The binder covers a surface of strands and loops where exposed isoleucines and an alanine lie among threonines, lysines and acidic side chains. This surface belongs to a WG repeat-containing protein from Fluviicola sp., of which the sequence here may be a single domain.

Target sequence: MNFKQLLIGVLLFSSVSYGQTGYKKVYKSGEYQPNWSLVKTIAGTYGFIDKSGKEVVHPIYAKIWKFGEYHENIALVKSITDTYGFIDKTGKEVVHPIYTLEEIKQRFRTLYQP

The binder is a 71-residue minibinder with a long acidic tail followed by two helices.

Starting design: DDDDDDDDDDDDEDEEEEEGDGNENARYIRKLRKRLRRIQKAEKYMNPEQKRYPYKLIRILKIAIMERLLQ

Predicted starting complex, target first:
Amino acid sequence: MNFKQLLIGVLLFSSVSYGQTGYKKVYKSGEYQPNWSLVKTIAGTYGFIDKSGKEVVHPIYAKIWKFGEYHENIALVKSITDTYGFIDKTGKEVVHPIYTLEEIKQRFRTLYQP
Amino acid sequence: DDDDDDDDDDDDEDEEEEEGDGNENARYIRKLRKRLRRIQKAEKYMNPEQKRYPYKLIRILKIAIMERLLQ
Repeated sequence: MNFKQLLIGVLLFSSVSYGQTGYKKVYKSGEYQPNWSLVKTIAGTYGFIDKSGKEVVHPIYAKIWKFGEYHENIALVKSITDTYGFIDKTGKEVVHPIYTLEEIKQRFRTLYQP
Repeated sequence: DDDDDDDDDDDDEDEEEEEGDGNENARYIRKLRKRLRRIQKAEKYMNPEQKRYPYKLIRILKIAIMERLLQ
């Protein structure tokens, strides 16, 4: 049923980027997590790099929110098809972005069980 | 410098534009097509290693648009 969305997520994770290229914008570190800088690609998608320039969150999201809005250890993310999920403070997708925002608001406590 | 962070968060304001007479699906298809064109345009200026993300995102958007057109 949601196999296409799971396949999309797996494909994106299996694509390891070896080349660092210029981002359209690199934001000040610490706005989301200590030692992480939000980046925006020239395609308009968001991710995070650490201080060494390593992508700790691949820049594939249409939008990323600050940590703590739903639970202290997760941040809401939105895919380019406007489905929602969560990442944690290590950059892991703890809830794959396959849900509507309404589903997130109603179900986040069951979807994310720390 | 702080204003740059706020400006980038406003990229989502296109989501609230209304066109057409109450057809929410058609409006969303136009939004996805706008994203698709932005990524396709950006891809032309990327080196081969950068293109792995845009190509996959383009495929995802094309599939999503096609599925919506069939509804």

Every structure and binding outcome here comes from computation, with no measurement behind it. In the starting model, the first helix runs from target Asp82 to target Ile42, while the second lies against target His58, Pro59, Ile60 and Ile80. Each variant is built from and compared with the working design, the best so far. Substituted residues always belong to the binder, and target residues are marked as such.

Problem: The first variant changes Asp12 to Glu, Tyr28 to Asn and Leu61 to Met. In the tail, Asp12 grazes target Lys63. First-helix Tyr28 hydrogen-bonds to the backbone of target Thr81 and rests on target Asp82, while second-helix Leu61 lies against target Ile80. How does it fare?

Solution: It ranks far worse, and the binder cannot be placed reliably. Losing the reach and broad ring of tyrosine may be responsible, though the substitutions are not tested separately.

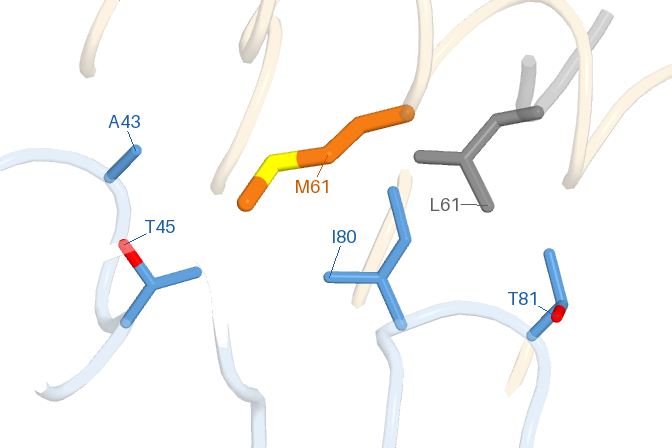
Leu61 to Met, with the old side chain in gray, the new one in orange, and target Ala43, Thr45, Ile80 and Thr81 in blue. Each close-up shows one of several predicted models, with close polar atoms joined by dashes; the discussion ignores those that don't recur across predictions.

Problem: Lys31, in the first helix, forms a salt bridge with target Asp82 but sits near the positive charge of target Lys78. Asn47, between the helices, brushes target Thr21. What follows from Lys31 to Arg and Asn47 to Asp?

Solution: Predicted affinity increases, and both substitutions enter the working design. The binder shifts, Arg31 keeps the salt bridge without the close approach to target Lys78, and Asp47 brushes target Val16. Reduced repulsion is a plausible reason, although either substitution could contribute.

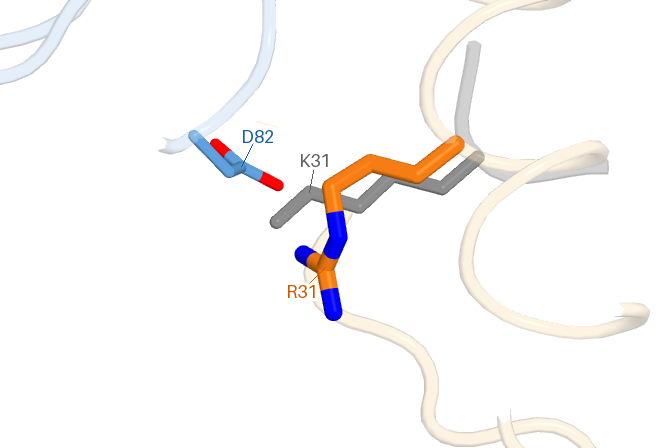
Lys31 to Arg beside target Asp82.

Problem: Tyr28 now rests on target Thr81 and Asp82, keeping its hydrogen bond. Gln50, in the second helix, hydrogen-bonds to the backbone of target Gly22. What do Tyr28 to His and Gln50 to Ile do?

Solution: The pair is strongly disfavored by the calculation, which finds no dependable arrangement. An isoleucine side chain cannot hydrogen-bond and histidine offers a smaller ring, so both helices may lose some hold.

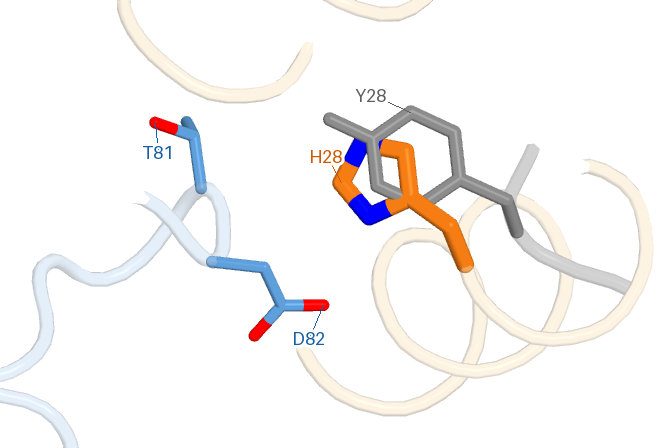
Tyr28 to His beside target Thr81 and Asp82.

Problem: This variant changes Tyr28 to Trp, over target Thr81 and Asp82, and Arg38 to Gln. First-helix Arg38 lies against target Ala43 and Gly44, near the like charges of target Lys24 and Lys40. How does it rank?

Solution: It ranks worse. The binder moves, Trp28 keeps the backbone hydrogen bond but not the packing, and Gln38 makes no lasting contact. The lost packing probably outweighs any relief from repulsion.

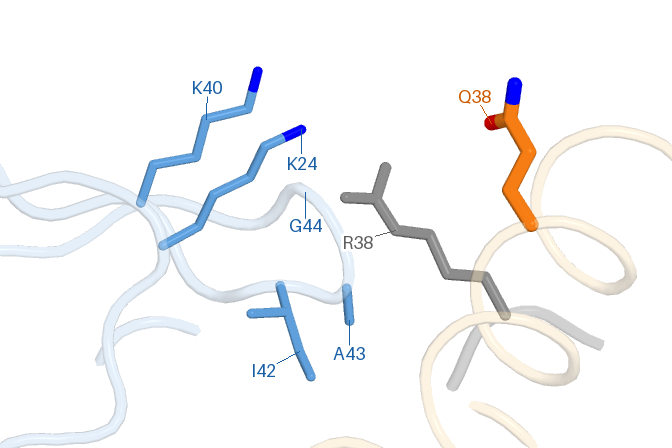
Arg38 to Gln with target Lys24, Lys40, Ala43 and Gly44.

Problem: Tyr28 to His, at the contact with target Thr81 and Asp82, is now paired with Glu13 to Asp, at a tail position with no steady partner. What happens?

Solution: Predicted affinity decreases. In a shifted complex, His28 hydrogen-bonds to both target residues but no longer packs against the threonine. Since position 13 stays unengaged, tyrosine's coverage seems to be worth more than an extra hydrogen bond.

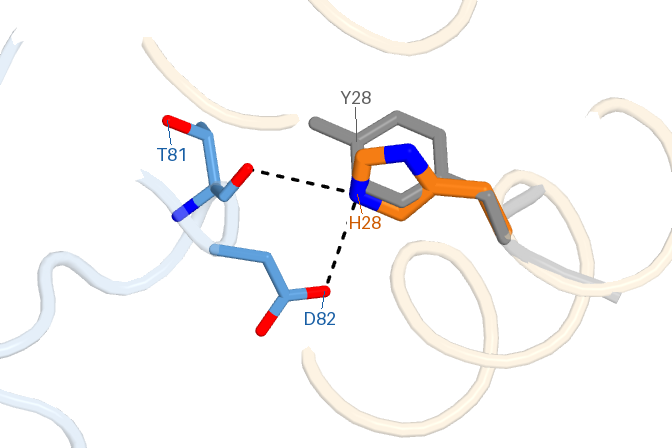
Tyr28 to His with target Thr81 and Asp82.

Problem: First-helix Arg35 lies against target Ile80, hydrogen-bonds to its backbone and forms a salt bridge with target Asp82, close to target Lys78. Leu61 also touches that isoleucine, and Asp5 is free in the tail. What comes of Asp5 to Gln, Arg35 to Glu and Leu61 to Met?

Solution: They are predicted to destabilize the complex greatly, and no trustworthy model emerges. Charge reversal probably turns attraction to target Asp82 into repulsion, though Met61 may share the blame.

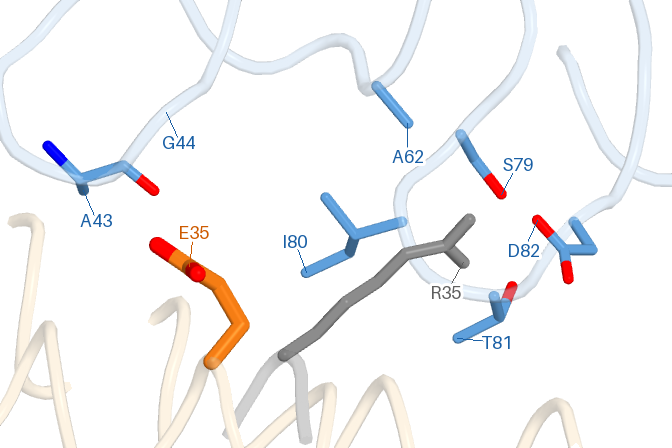
Arg35 to Glu near target Ile80, Thr81 and Asp82.

Problem: Consider Leu32 to Phe, Arg35 to Met and Glu49 to Asp. First-helix Leu32 touches target Thr81, Arg35 engages target Ile80 and Asp82, and second-helix Glu49 has no steady partner. What is the result?

Solution: The variant ranks far worse, with its placement unresolved. Methionine can mimic arginine's greasy stem but not its polar bonds, and phenylalanine may crowd target Thr81.

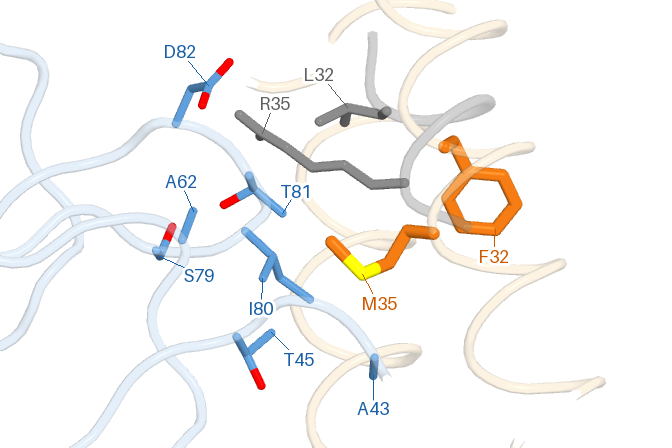
Arg35 to Met and Leu32 to Phe near target Ile80, Thr81 and Asp82.

Problem: Second-helix Tyr53 lies across target His58, Pro59 and Ile60 and hydrogen-bonds to target Glu55 and His58. First-helix Tyr45 grazes target Ile42, and Asp8 in the tail has no steady contact. How do Asp8 to Glu, Tyr45 to Phe and Tyr53 to Gln fare?

Solution: They are disfavored by the calculation. Gln53 keeps only a hydrogen bond, now to the backbone of target Pro59, while Glu8 and Phe45 are unengaged. The shifted binder gains a salt bridge from its Asp14 to target Lys63, which apparently cannot repay the lost aromatic packing.

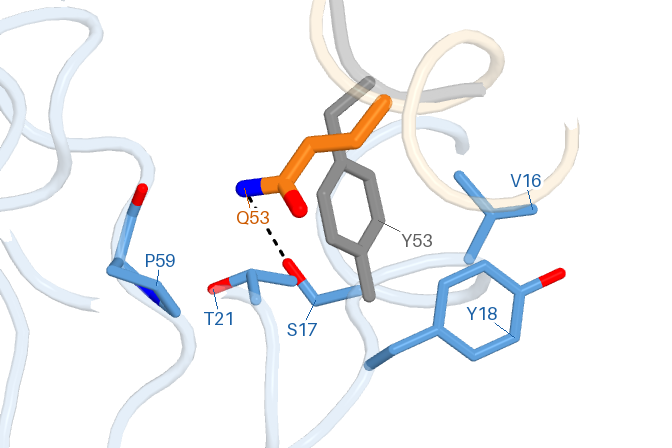
Tyr53 to Gln with target Val16, Tyr18, Thr21 and Pro59.

Problem: Glu13 has no lasting contact, and Gln50 bonds to the backbone of target Gly22. What is the effect of Glu13 to His and Gln50 to His?

Solution: Predicted affinity is essentially unchanged, so the working design stays. His50 hydrogen-bonds to the backbone of target Thr21 instead, suggesting that one polar side chain can replace another here.

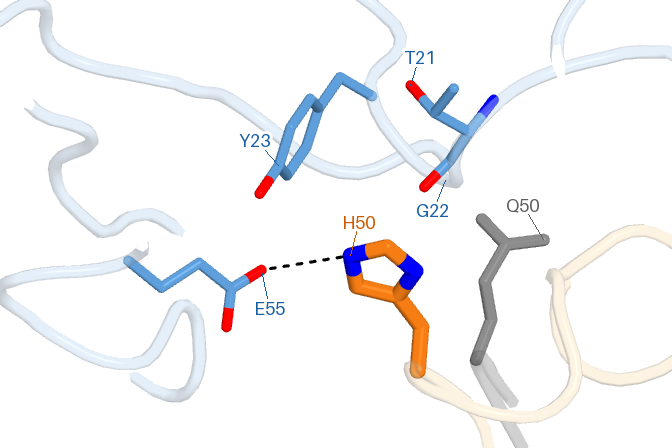
Gln50 to His with target Thr21, Gly22, Tyr23 and Glu55.

Problem: Asp8 lacks a steady partner, and Tyr45 only skims target Ile42. What do Asp8 to Glu and Tyr45 to Lys bring?

Solution: The variant ranks worse. Neither new residue holds a contact, but the binder moves. Despite new packing elsewhere, its Ile39 leaves target Ala43 and its Tyr53 stops packing against target His58 and Ile60. The local contacts do not explain this movement.

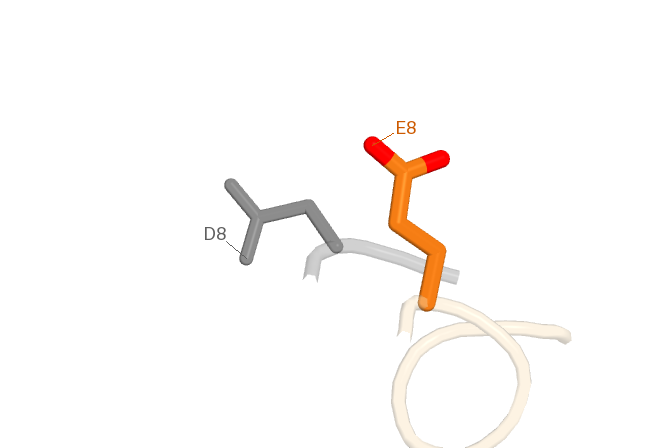
Asp8 to Glu, with no target residue close enough to draw.

Problem: Arg35 bonds to target Ile80 and Asp82, first-helix Ala42 nestles against target Ile42 and Ala43, and Leu61 touches target Ile80. What about Arg35 to Gln, Ala42 to Gly and Leu61 to Tyr?

Solution: Predicted affinity decreases sharply, leaving no credible binding geometry. Glutamine cannot form the salt bridge, glycine removes a methyl group and tends to loosen helices, and tyrosine may be too bulky. Any of these could matter.

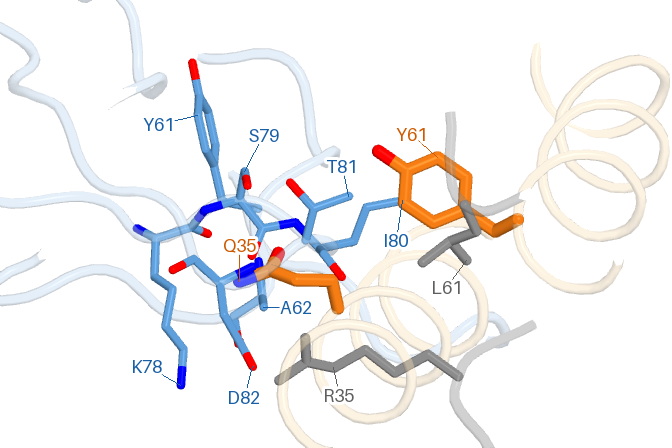
Arg35 to Gln and Leu61 to Tyr near target Lys78, Ile80 and Asp82.

Problem: This variant combines Asp9 to Ala, Arg35 to Met and Arg38 to Met. In the tail, Asp9 brushes target Lys24 and Lys40. Arg35 engages target Ile80 and Asp82, and Arg38 rests on target Ala43 and Gly44. How does it compare?

Solution: The calculation strongly disfavors it and cannot settle on a placement. Every replacement tried for Arg35 removes its positive charge and ends this way, which points to its polar bonds, although none is tested alone.

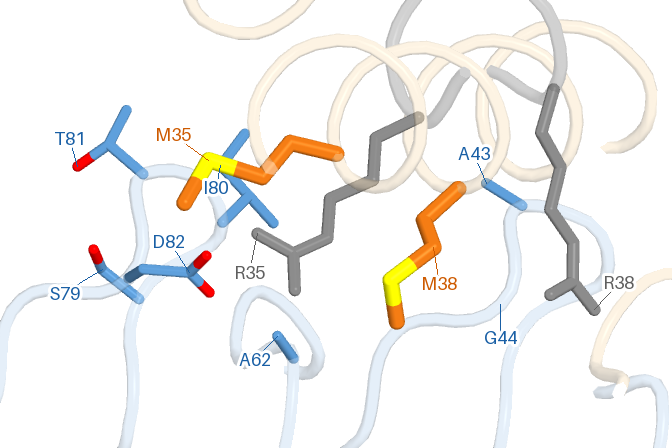
Arg35 to Met and Arg38 to Met with target Ala43, Gly44, Ile80 and Asp82.

Problem: Asp5 is unengaged, Ala42 meets target Ile42 and Ala43, and second-helix Leu57 spans target Ile60 and Ile80. What follows from Asp5 to Asn, Ala42 to Phe and Leu57 to Val?

Solution: The variant ranks far worse. In the shifted complex, Asn5 stays free, Phe42 touches only target Ile42, and Val57 reaches only target Ile80. Phenylalanine is probably too large for its place, or valine too short to span both isoleucines.

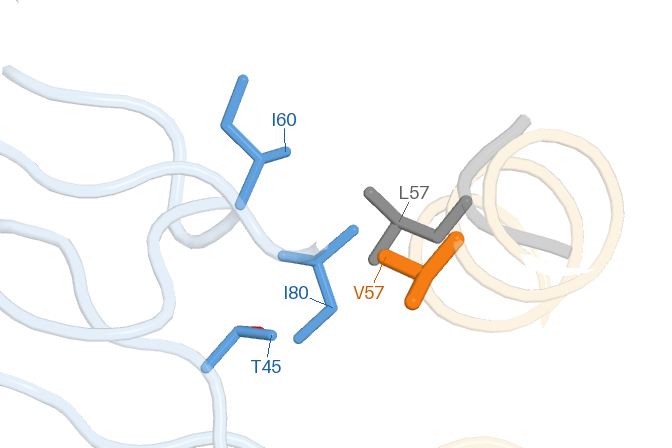
Leu57 to Val with target Thr45, Ile60 and Ile80.

Problem: Take Asp10 to Glu, Arg31 to Leu and Leu32 to Val. Asp10 in the tail grazes target Tyr27 and Lys40, Arg31 pairs with target Asp82, and Leu32 rests on target Thr81. What is expected?

Solution: These are predicted to destabilize the complex severely. The binder shifts, Glu10 and Val32 have no steady contacts, and Leu31 scarcely reaches target Asp82. Losing both the salt bridge and the neighboring packing is the likely cause.

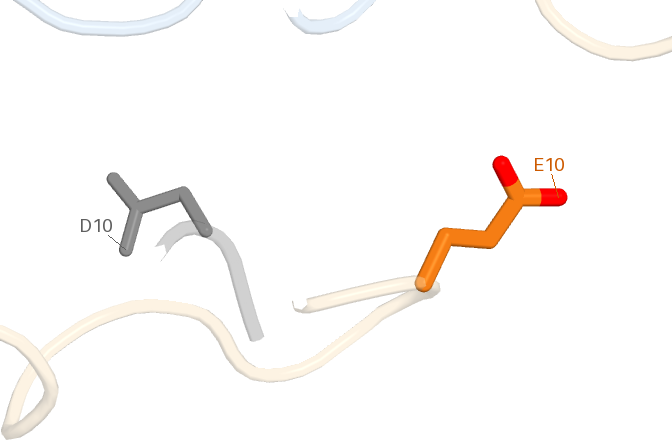
Asp10 to Glu, with no target residue near enough to show.

Problem: Asp47 brushes target Val16, Leu57 spans target Ile60 and Ile80, and the binder's own Ile60, in the second helix, skims target Thr81. How do Asp47 to Glu, Leu57 to Gly and Ile60 to Tyr fare?

Solution: They rank far worse, and the modelled complex is too uncertain to read. Glycine probably leaves a gap in the hydrophobic contact and weakens the helix, though the other substitutions may contribute.

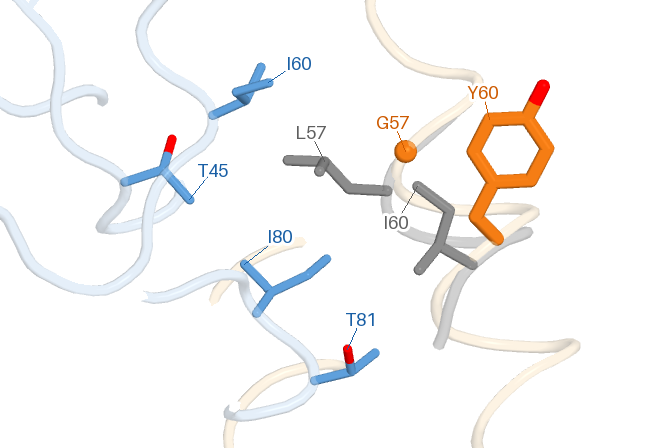
Leu57 to Gly and Ile60 to Tyr with target Thr45, Ile60, Ile80 and Thr81.

Problem: Asp9 lightly touches target Lys24 and Lys40, while Gly22, ahead of the first helix, and Pro54, within the second, have no steady contacts. What do Asp9 to Pro, Gly22 to Ala and Pro54 to Met do?

Solution: They are strongly favored by the calculation and join the working design. Pro9 and Ala22 are unengaged, and Met54 just reaches target Thr41, Thr45 and Pro59. As the binder resettles, Tyr45 packs against target Ile42 and Gln50 hydrogen-bonds to target Glu55, while Tyr53 loses its hydrogen bond to target His58. Removing a proline may let the second helix sit better, but no variant isolates that effect.

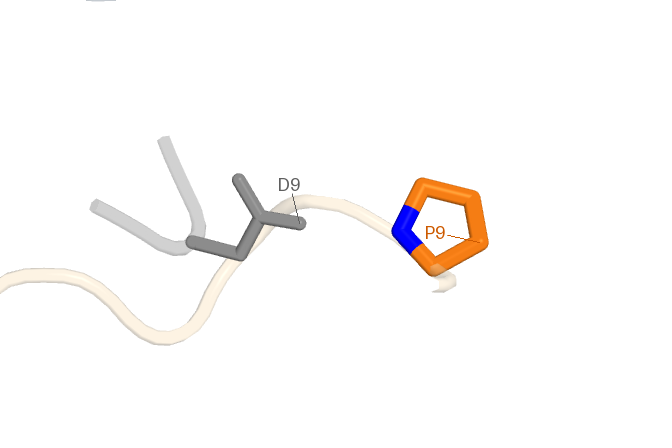
Asp9 to Pro, with no target residue within drawing distance.

That variant is the best overall and ranks far better than the start. It carries Asp9 to Pro, Gly22 to Ala, Lys31 to Arg, Asn47 to Asp and Pro54 to Met, and its interface is predicted with confidence.

Final design: DDDDDDDDPDDDEDEEEEEGDANENARYIRRLRKRLRRIQKAEKYMDPEQKRYMYKLIRILKIAIMERLLQ

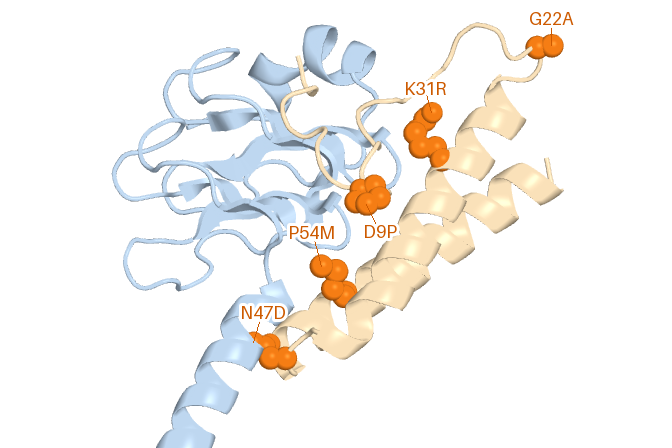
The whole final complex, with the target in pale blue, the binder in pale orange and side chains that differ from the start as orange spheres.

The predictions favor a binder that surrounds target Ile80, Thr81 and Asp82, using tyrosine at 28 for packing and a backbone hydrogen bond, arginines at 31 and 35 for salt bridges, and leucines at 32, 57 and 61 for nonpolar contact. Target Ile42 and Ala43 suit a small alanine at binder position 42, flanked by Arg38, Ile39 and Tyr45. On the second helix, the models favor tyrosine at 53, a hydrogen-bonding side chain at 50 and, tentatively, methionine over proline at 54. Because substitutions come in groups, individual roles remain inferences, but the predictions argue against removing the positive charges facing target Asp82, replacing the interface tyrosines, shortening the leucines or adding bulk at 42.